The target is the Holliday junction resolvase RusA from Thermoanaerobacteraceae.

Target sequence: MDEHVMNAYEAIEKARKELYWAFNESIRRGEPPAGVLPSDDVKVSLDDGVISIHIPDYPPRTAKAKQYAKDRWLNNVLFAIQSLDKCPRFDKAFIWIKFFLPARDWDVDNRDISPIINGVRYAGIIKDDTFKHVSYGCEGFQSDNPHTEIYIVERNCTDKILDVINKNG

Starting minibinder: MSLMGQIVTTIQKLEVAIDEDDIKGQKKNIKQAIKLLMRAEKIAKEHGLDAELASEAIEQAVIEYKLILASH

Backbone model:
Amino acid sequence: MDEHVMNAYEAIEKARKELYWAFNESIRRGEPPAGVLPSDDVKVSLDDGVISIHIPDYPPRTAKAKQYAKDRWLNNVLFAIQSLDKCPRFDKAFIWIKFFLPARDWDVDNRDISPIINGVRYAGIIKDDTFKHVSYGCEGFQSDNPHTEIYIVERNCTDKILDVINKNG
Amino acid sequence: MSLMGQIVTTIQKLEVAIDEDDIKGQKKNIKQAIKLLMRAEKIAKEHGLDAELASEAIEQAVIEYKLILASH
């Protein structure tokens, strides 16, 4: 592997992340430039015991995940859950993560999901001890509109688990 | 597709080219990503957004791209 190719890739990803967040600030101010961002923002809902989080971004690859990206992903998940009007509590959470990315051939298992899981843990919706109260999985899809969908449901609610696995979008 | 979406698409193509040892694809997508990032940087600056760290990263990407070309 060419070290300069990897250095270019890391610099390109950093530039994208910094610009993404700069443009997201413009949405918060109500002055977004036309045609720059996807038309979307972080969204969260709680419906019938299912937490759904939409993030118009995707996590970095595990081998290249930098601490600042990990922190941003943890905070995205944490703050989305904390913004809910009702804070649910689960005995054990099932976390289903869907990645929507434009390339046809990519490995779903090399995206860094640990900040997502930690964001859920720090949000306080599971009992005080941590990974023994979580099960999780992920799935990849092709989409021209990159985004991540995260579903959190009580592990024992198998009908709801099947619903979120089979949900499109 | 939004400009940031085009950037993501290009970065994914670069990831695939890296994974497949596709040297031509690596060069092509690094060049294209830099081009698109420069467009986004310009727009950010025109709208008064803080792009300093992005500018530094783009400059580094350009340096690395030139080193890739010189290693032919």
């Amino acid at each position: 592997m060419d070290e300069h190719v990897m250095n270019a890739y890391e610099a390109i990803e950093k530039a994208r992340k910094e610009l993404y967040w700069a443009f997201n600030e413009s949405i918060r101010r109500g002055e977004p430039p036309a045609g720059v961002l996807p038309s979307d923002d972080v969204k969260v809902s709680l419906d019938d015991g299912v937490i759904s989080i939409h993030i118009p971004d995707y996590p970095p690859r595990t081998a290249k995940a930098k601490q600042y990206a990990k922190d941003r992903w943890l905070n995205n998940v944490l703050f989305a859950i904390q913004s809910l009007d009702k804070c649910p509590r689960f005995d054990k959470a099932f976390i289903w993560i869907k990645f929507f990315l434009p390339a046809r051939d990519w490995d779903v298992d090399n995206r860094d999901i640990s900040p997502i899981i930690n964001g859920v843990r720090y949000a306080g919706i599971i009992k005080d001890d941590t990974f023994k109260h979580v099960s999780y999985g992920c799935e990849g899809f092709q989409s021209d509109n990159p985004h991540t969908e995260i579903y959190i449901v009580e592990r024992n609610c198998t009908d709801k688990i099947l619903d979120v696995i089979n949900k499109n979008g | 597709m939004s400009l940031m979406g085009q950037i993501v698409t290009t970065i994914q193509k670069l990831e695939v080219a890296i994974d497949e040892d596709d040297i031509k694809g690596q060069k092509k997508n690094i060049k294209q990503a830099i081009k698109l990032l420069m467009r986004a940087e310009k727009i950010a600056k025109e709208h008064g957004l803080d792009a300093e760290l992005a500018s530094e990263a783009i400059e580094q990407a350009v340096i690395e791209y030139k080193l890739i070309l010189a290693s032919h």

Every structure and outcome here is a computed prediction, and no affinity has been measured.

## Trial 1: Positions 60 and 64

Q: On the binder's third helix, Q60 rests against target A11, while E64 hydrogen-bonds to target H4 and touches N7 and A8. Is Q60→Y + E64→A predicted to make a better binder?

A: No, it is predicted to be far worse, and the starting design remains the current lead. The variant cannot be placed reliably, so its contacts are unknown. Alanine cannot make the side-chain bond to H4, and tyrosine may be too bulky, but neither effect is isolated.

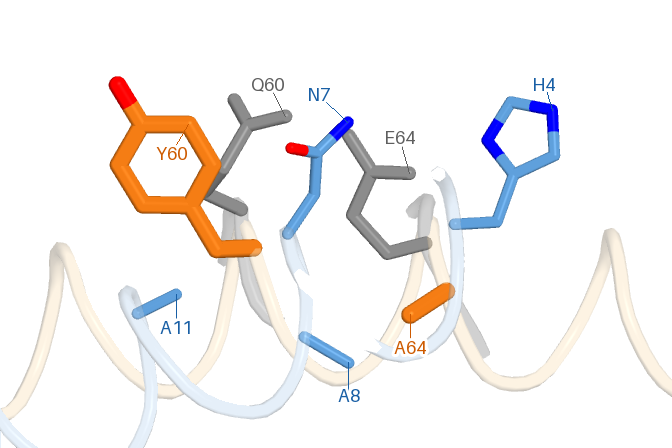
Q60→Y + E64→A laid onto the earlier pose near target H4, N7, A8 and A11, with old side chains gray, new ones orange and target residues blue. Only one of the repeated predictions is pictured each time, with dashes for its possible hydrogen bonds; the text counts only contacts that most of the models share.

## Trial 2: Positions 53 and 67

Q: Two leucines on the third helix, L53 and L67, touch target E18 and H4 respectively. Does L53→K + L67→K disrupt association with the target?

A: No, it is predicted to promote association, and this becomes the current lead. Each lysine keeps the leucine's partner. Binder S2 gains hydrogen bonds to target D41 and the backbone of target L37, while binder V8 and Q12 lose some packing. Lysine may suit these polar neighbours better, though neither mutation can claim the gain alone.

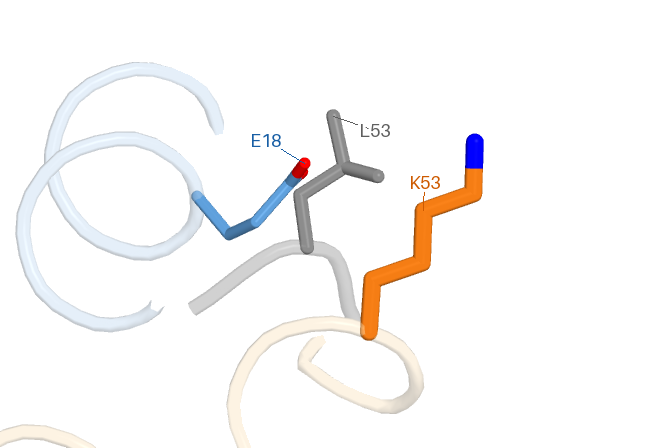
L53→K beside target E18.

## Trial 3: Positions 50 and 53

Q: The binder's loop residue D50 only grazes target A22, and K53 lies against target E18. Does D50→H + K53→Q favour or disfavour binding?

A: Neither, by prediction, so the current lead stays. H50 is just as peripheral and Q53 still meets E18, suggesting that this contact does not need a positive charge.

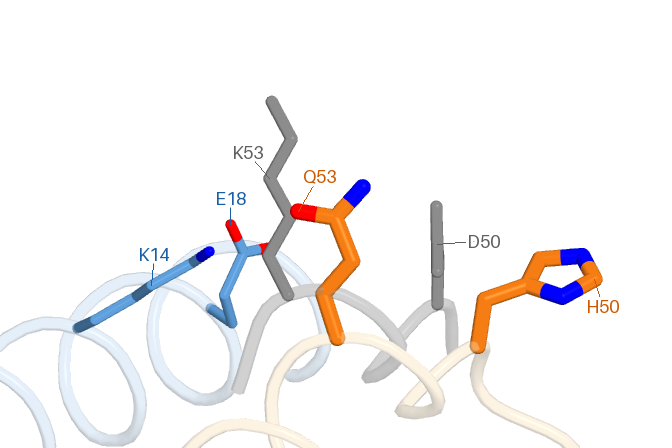
D50→H + K53→Q, with target K14 and E18.

## Trial 4: Positions 53 and 64

Q: Binder K53 touches target E18, and binder E64 hydrogen-bonds to target H4. Does K53→R + E64→D weaken or strengthen association?

A: It weakens the predicted association and is set aside. R53 still meets E18. D64 keeps target N7 and A8 but loses the H4 bond, and binder S2 loses its bonds to target L37 and D41. Aspartate, one carbon shorter than glutamate, probably cannot reach the histidine, though arginine may share the blame.

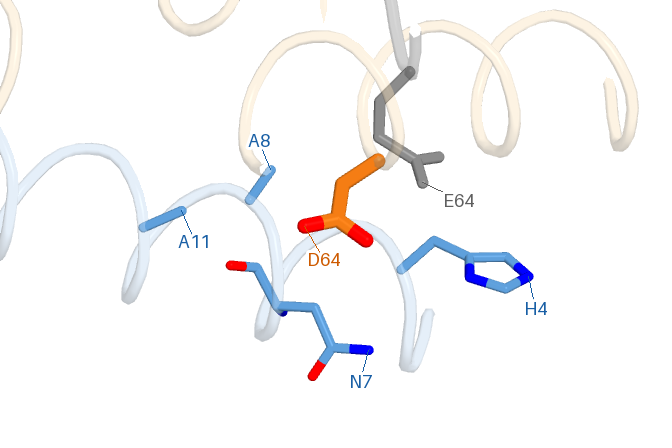
E64→D among target H4, N7, A8 and A11.

## Trial 5: Positions 1 and 3

Q: At the binder's N-terminus, M1 leans on target D41, and L3 makes a backbone hydrogen bond with target G35. True or false: M1→H + L3→N would favour binding over the current lead.

A: False; it is predicted to disfavour binding and is dropped. N3 keeps the backbone bond, but H1 finds no lasting partner. Binder S2 loses its bonds to D41 and binder M4 leaves target P38, so the terminus may be less well seated.

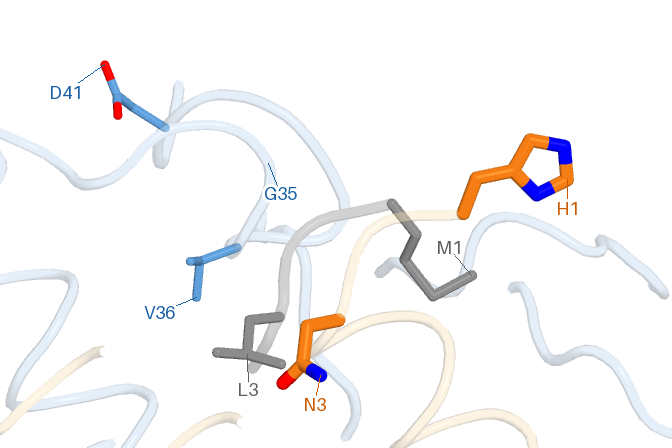
M1→H + L3→N near target G35, V36 and D41.

## Trial 6: Positions 26 and 49

Q: Q26, on the binder's second helix, touches target V5, and the loop residue L49 covers target A22, F23 and S26. Is Q26→N + L49→V predicted to bind better?

A: No, it is predicted worse, and the current lead stands. N26 still touches V5, but V49 reaches only A22, and binder S2 loses some hydrogen bonding. Valine may be too short to cover the patch around F23.

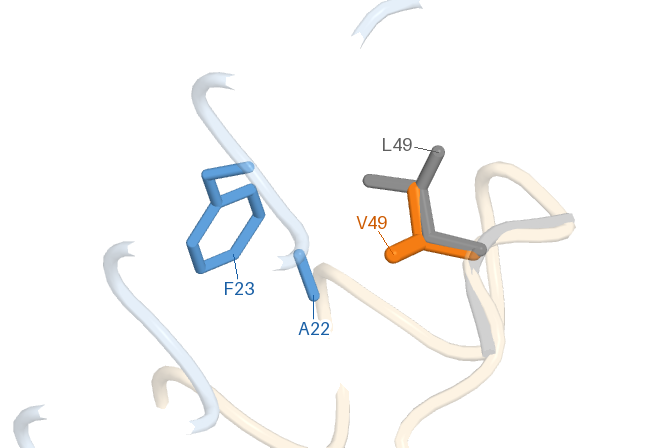
L49→V near target A22 and F23, with the old binder laid onto the new pose.

## Trial 7: Positions 11 and 53

Q: I11, on the binder's first helix, sits against target I12 and R16, while K53 meets target E18. Does I11→E + K53→Y disrupt association?

A: No, predicted association is about the same, and neither mutation is kept. Y53 stays against E18. E11 retains both neighbours and forms a salt bridge with R16, but also approaches the negative target E13. Attraction and repulsion may roughly cancel.

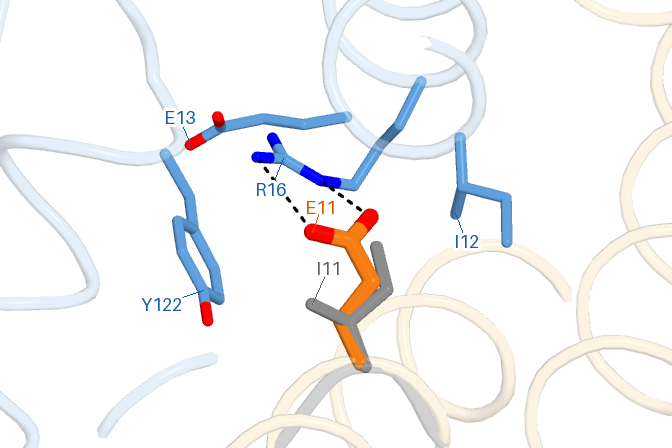
I11→E among target I12, E13, R16 and Y122, with the old binder laid onto the new pose.

## Trial 8: Positions 3 and 68

Q: Binder L3 bonds through its backbone to target G35, and I68, late in the third helix, contacts target H4 and V5. Does L3→F + I68→L favour or disfavour binding?

A: It is predicted to disfavour binding, so the current lead holds. F3 adds a backbone bond with target V36, but L68 loses H4, and binder S2 loses its bonds to target L37 and D41. Those losses may outweigh the addition.

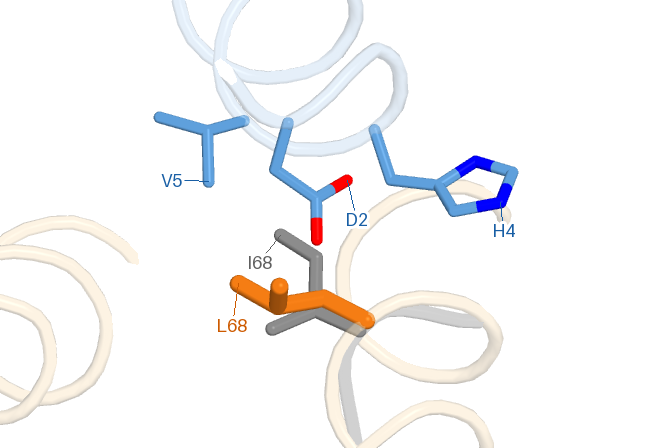
I68→L near target D2, H4 and V5, with the old binder laid onto the new pose.

## Trial 9: Positions 50 and 53

Q: Binder D50 has only a glancing contact with target A22, and K53 rests on target E18. Does D50→Y + K53→N weaken or strengthen association?

A: Neither, in the prediction, and the pair is not adopted. Even tyrosine only brushes A22, and N53 keeps E18. Both positions appear tolerant of quite different side chains.

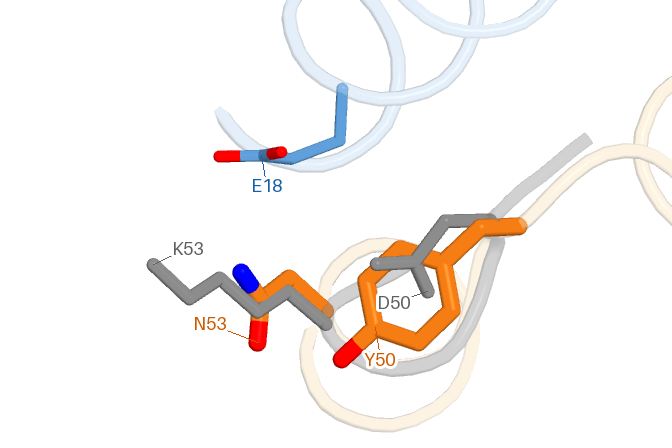
D50→Y + K53→N, with target E18.

## Trial 10: Positions 3 and 67

Q: Binder L3 has its backbone bond to target G35, and K67 lies against target H4. True or false: L3→R + K67→E would favour binding over the current lead.

A: False; predicted binding is worse, and the variant is discarded. E67 still touches H4, but R3 has no stable contact and binder S2 lets go of target L37. A loosened N-terminus is a plausible cause, though the charge reversal at 67 could also matter.

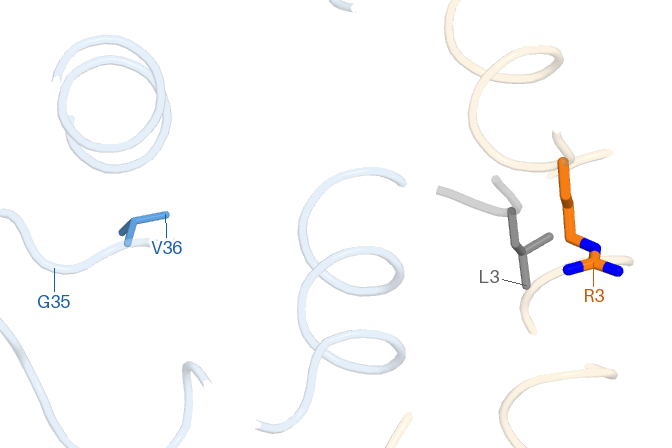
L3→R near target G35 and V36.

## Trial 11: Positions 18 and 49

Q: On the binder's first helix, I18 touches target V5, M6 and Y9, while the loop's L49 covers target A22, F23 and S26. Is I18→L + L49→I predicted to bind better?

A: No, it is predicted comparable, leaving the current lead in place. L18 loses V5, while I49 keeps all three partners and adds target P33. Unlike valine, isoleucine seems large enough for this patch.

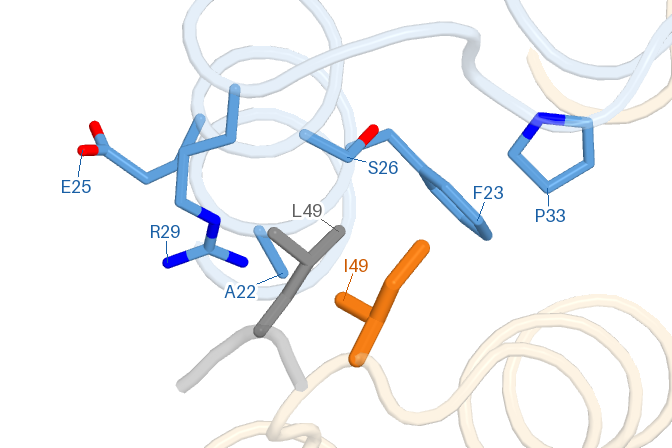
L49→I among target A22, F23, E25, S26, R29 and P33.

## Trial 12: Positions 26 and 52

Q: Binder Q26 touches target V5, and E52, on the third helix, has no regular target partner. Does Q26→M + E52→S disrupt association?

A: No, predicted association is essentially unaffected, and the current lead is retained. M26 touches V5 as glutamine did, and S52 remains out of contact. A more hydrophobic neighbour for V5 brings no evident benefit here.

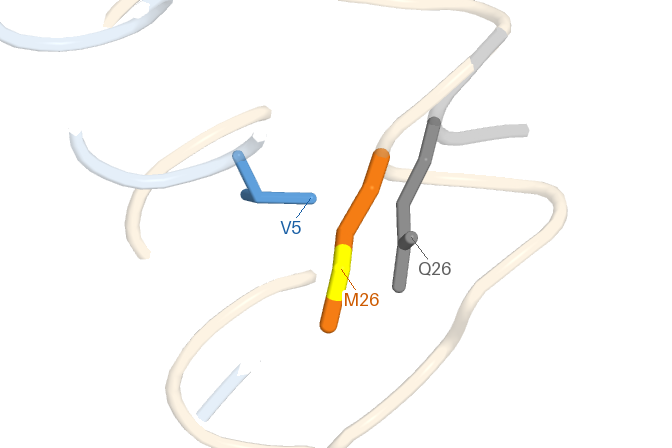
Q26→M beside target V5.

## Trial 13: Positions 53 and 68

Q: Binder K53 meets target E18, and I68 contacts target H4 and V5. Does K53→G + I68→T favour or disfavour binding?

A: It is predicted to do neither and is not carried forward. G53 all but loses E18, suggesting that this contact contributes little. T68 keeps both H4 and V5, perhaps because threonine, like isoleucine and unlike leucine, branches at the beta carbon.

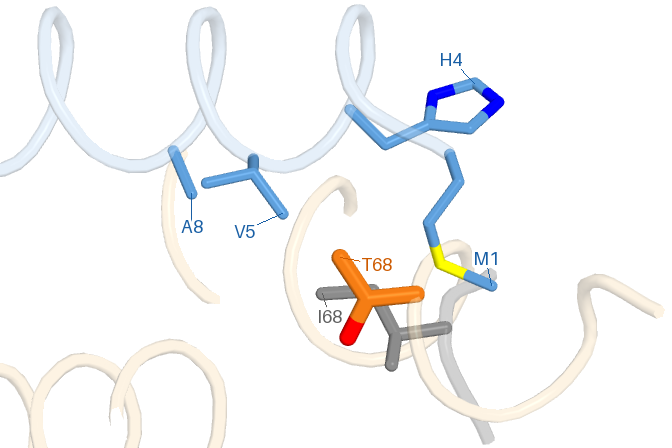
I68→T near target M1, H4, V5 and A8.

## Trial 14: Positions 8 and 9

Q: On the current lead's first helix, V8 lies against target R72, and T9 has no consistent partner. Does V8→N + T9→R weaken or strengthen association?

A: It strengthens the predicted association and becomes the current lead. N8 hydrogen-bonds to target R16, and R9 to the backbone of target P56. Asparagine offers arginine an acceptor that valine lacks, while R9 has the length to reach a backbone carbonyl. Either or both could explain the gain.

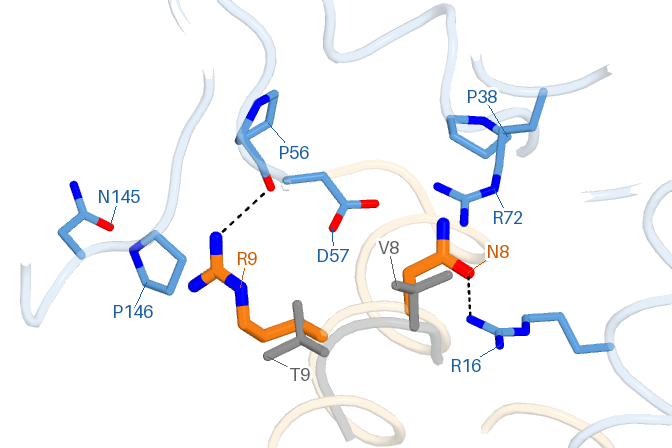
V8→N + T9→R, with target R16, P38, P56, D57 and R72.

## Trial 15: Positions 4 and 11

Q: Binder M4 nestles among target R16, L19, Y20, F23, V36 and P38, with a backbone bond to V36. Binder I11 touches target I12 and R16. True or false: M4→F + I11→R would favour binding over the current lead.

A: False; it is predicted to disfavour binding and is not kept. F4 retains methionine's contacts and adds target L37. R11 forms a salt bridge with target D57, but leaves I12 and sits near the positive R16. Elsewhere, binder G48 loses its bond to target R29. Repulsion at 11 or a rigid ring at 4 could be responsible.

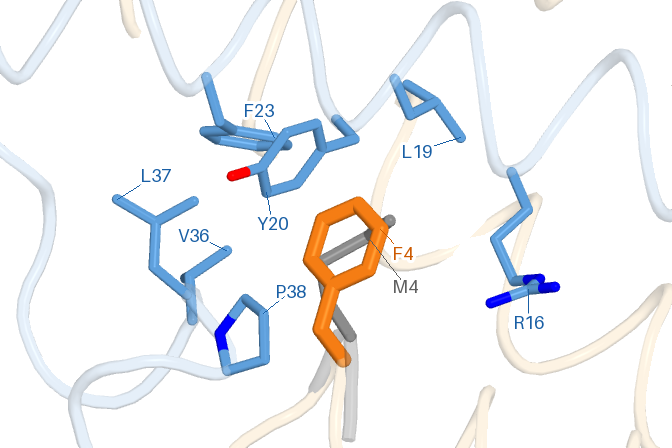
M4→F among target R16, L19, Y20, F23, V36, L37 and P38.

## What the target wants

The best design is the trial 14 variant, carrying V8→N + T9→R + L53→K + L67→K. It has a confidently modelled interface and is predicted to bind far better than the start.

Final sequence: MSLMGQINRTIQKLEVAIDEDDIKGQKKNIKQAIKLLMRAEKIAKEHGLDAEKASEAIEQAVIEYKKILASH

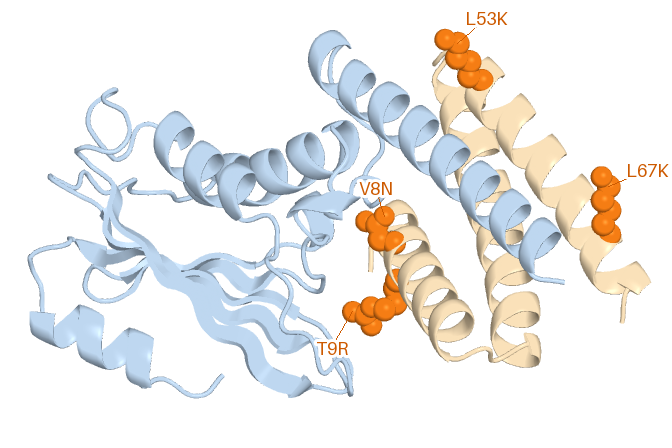
The final complex, with the target pale blue, the binder pale orange and side chains that differ from the start as orange spheres.

The modelled interface rests on a hydrophobic face. Binder M4 fills the pocket around target L19, Y20 and F23; binder I11, I30, A33 and L37 gather around target I12; and binder A40, I43, A44 and L49 cover target F23. Most of these were never varied. At 49, the predictions favour leucine or isoleucine over valine.

Around that face, they favour well-placed hydrogen bonds: binder S2 to target L37 and D41, N8 to target R16, R9 to target P56, and a full-length glutamate at 64 to target H4. Binder positions 50 and 53 appear permissive, while 68 may prefer a beta-branched side chain.

Since mutations came in pairs, the cautions are inferences. The predictions argue against shortening binder E64, against replacing binder L3 or otherwise unsettling the N-terminus, and against combining phenylalanine at 4 with arginine at 11. A new salt bridge with a like charge close by brought no predicted gain in either variant at position 11.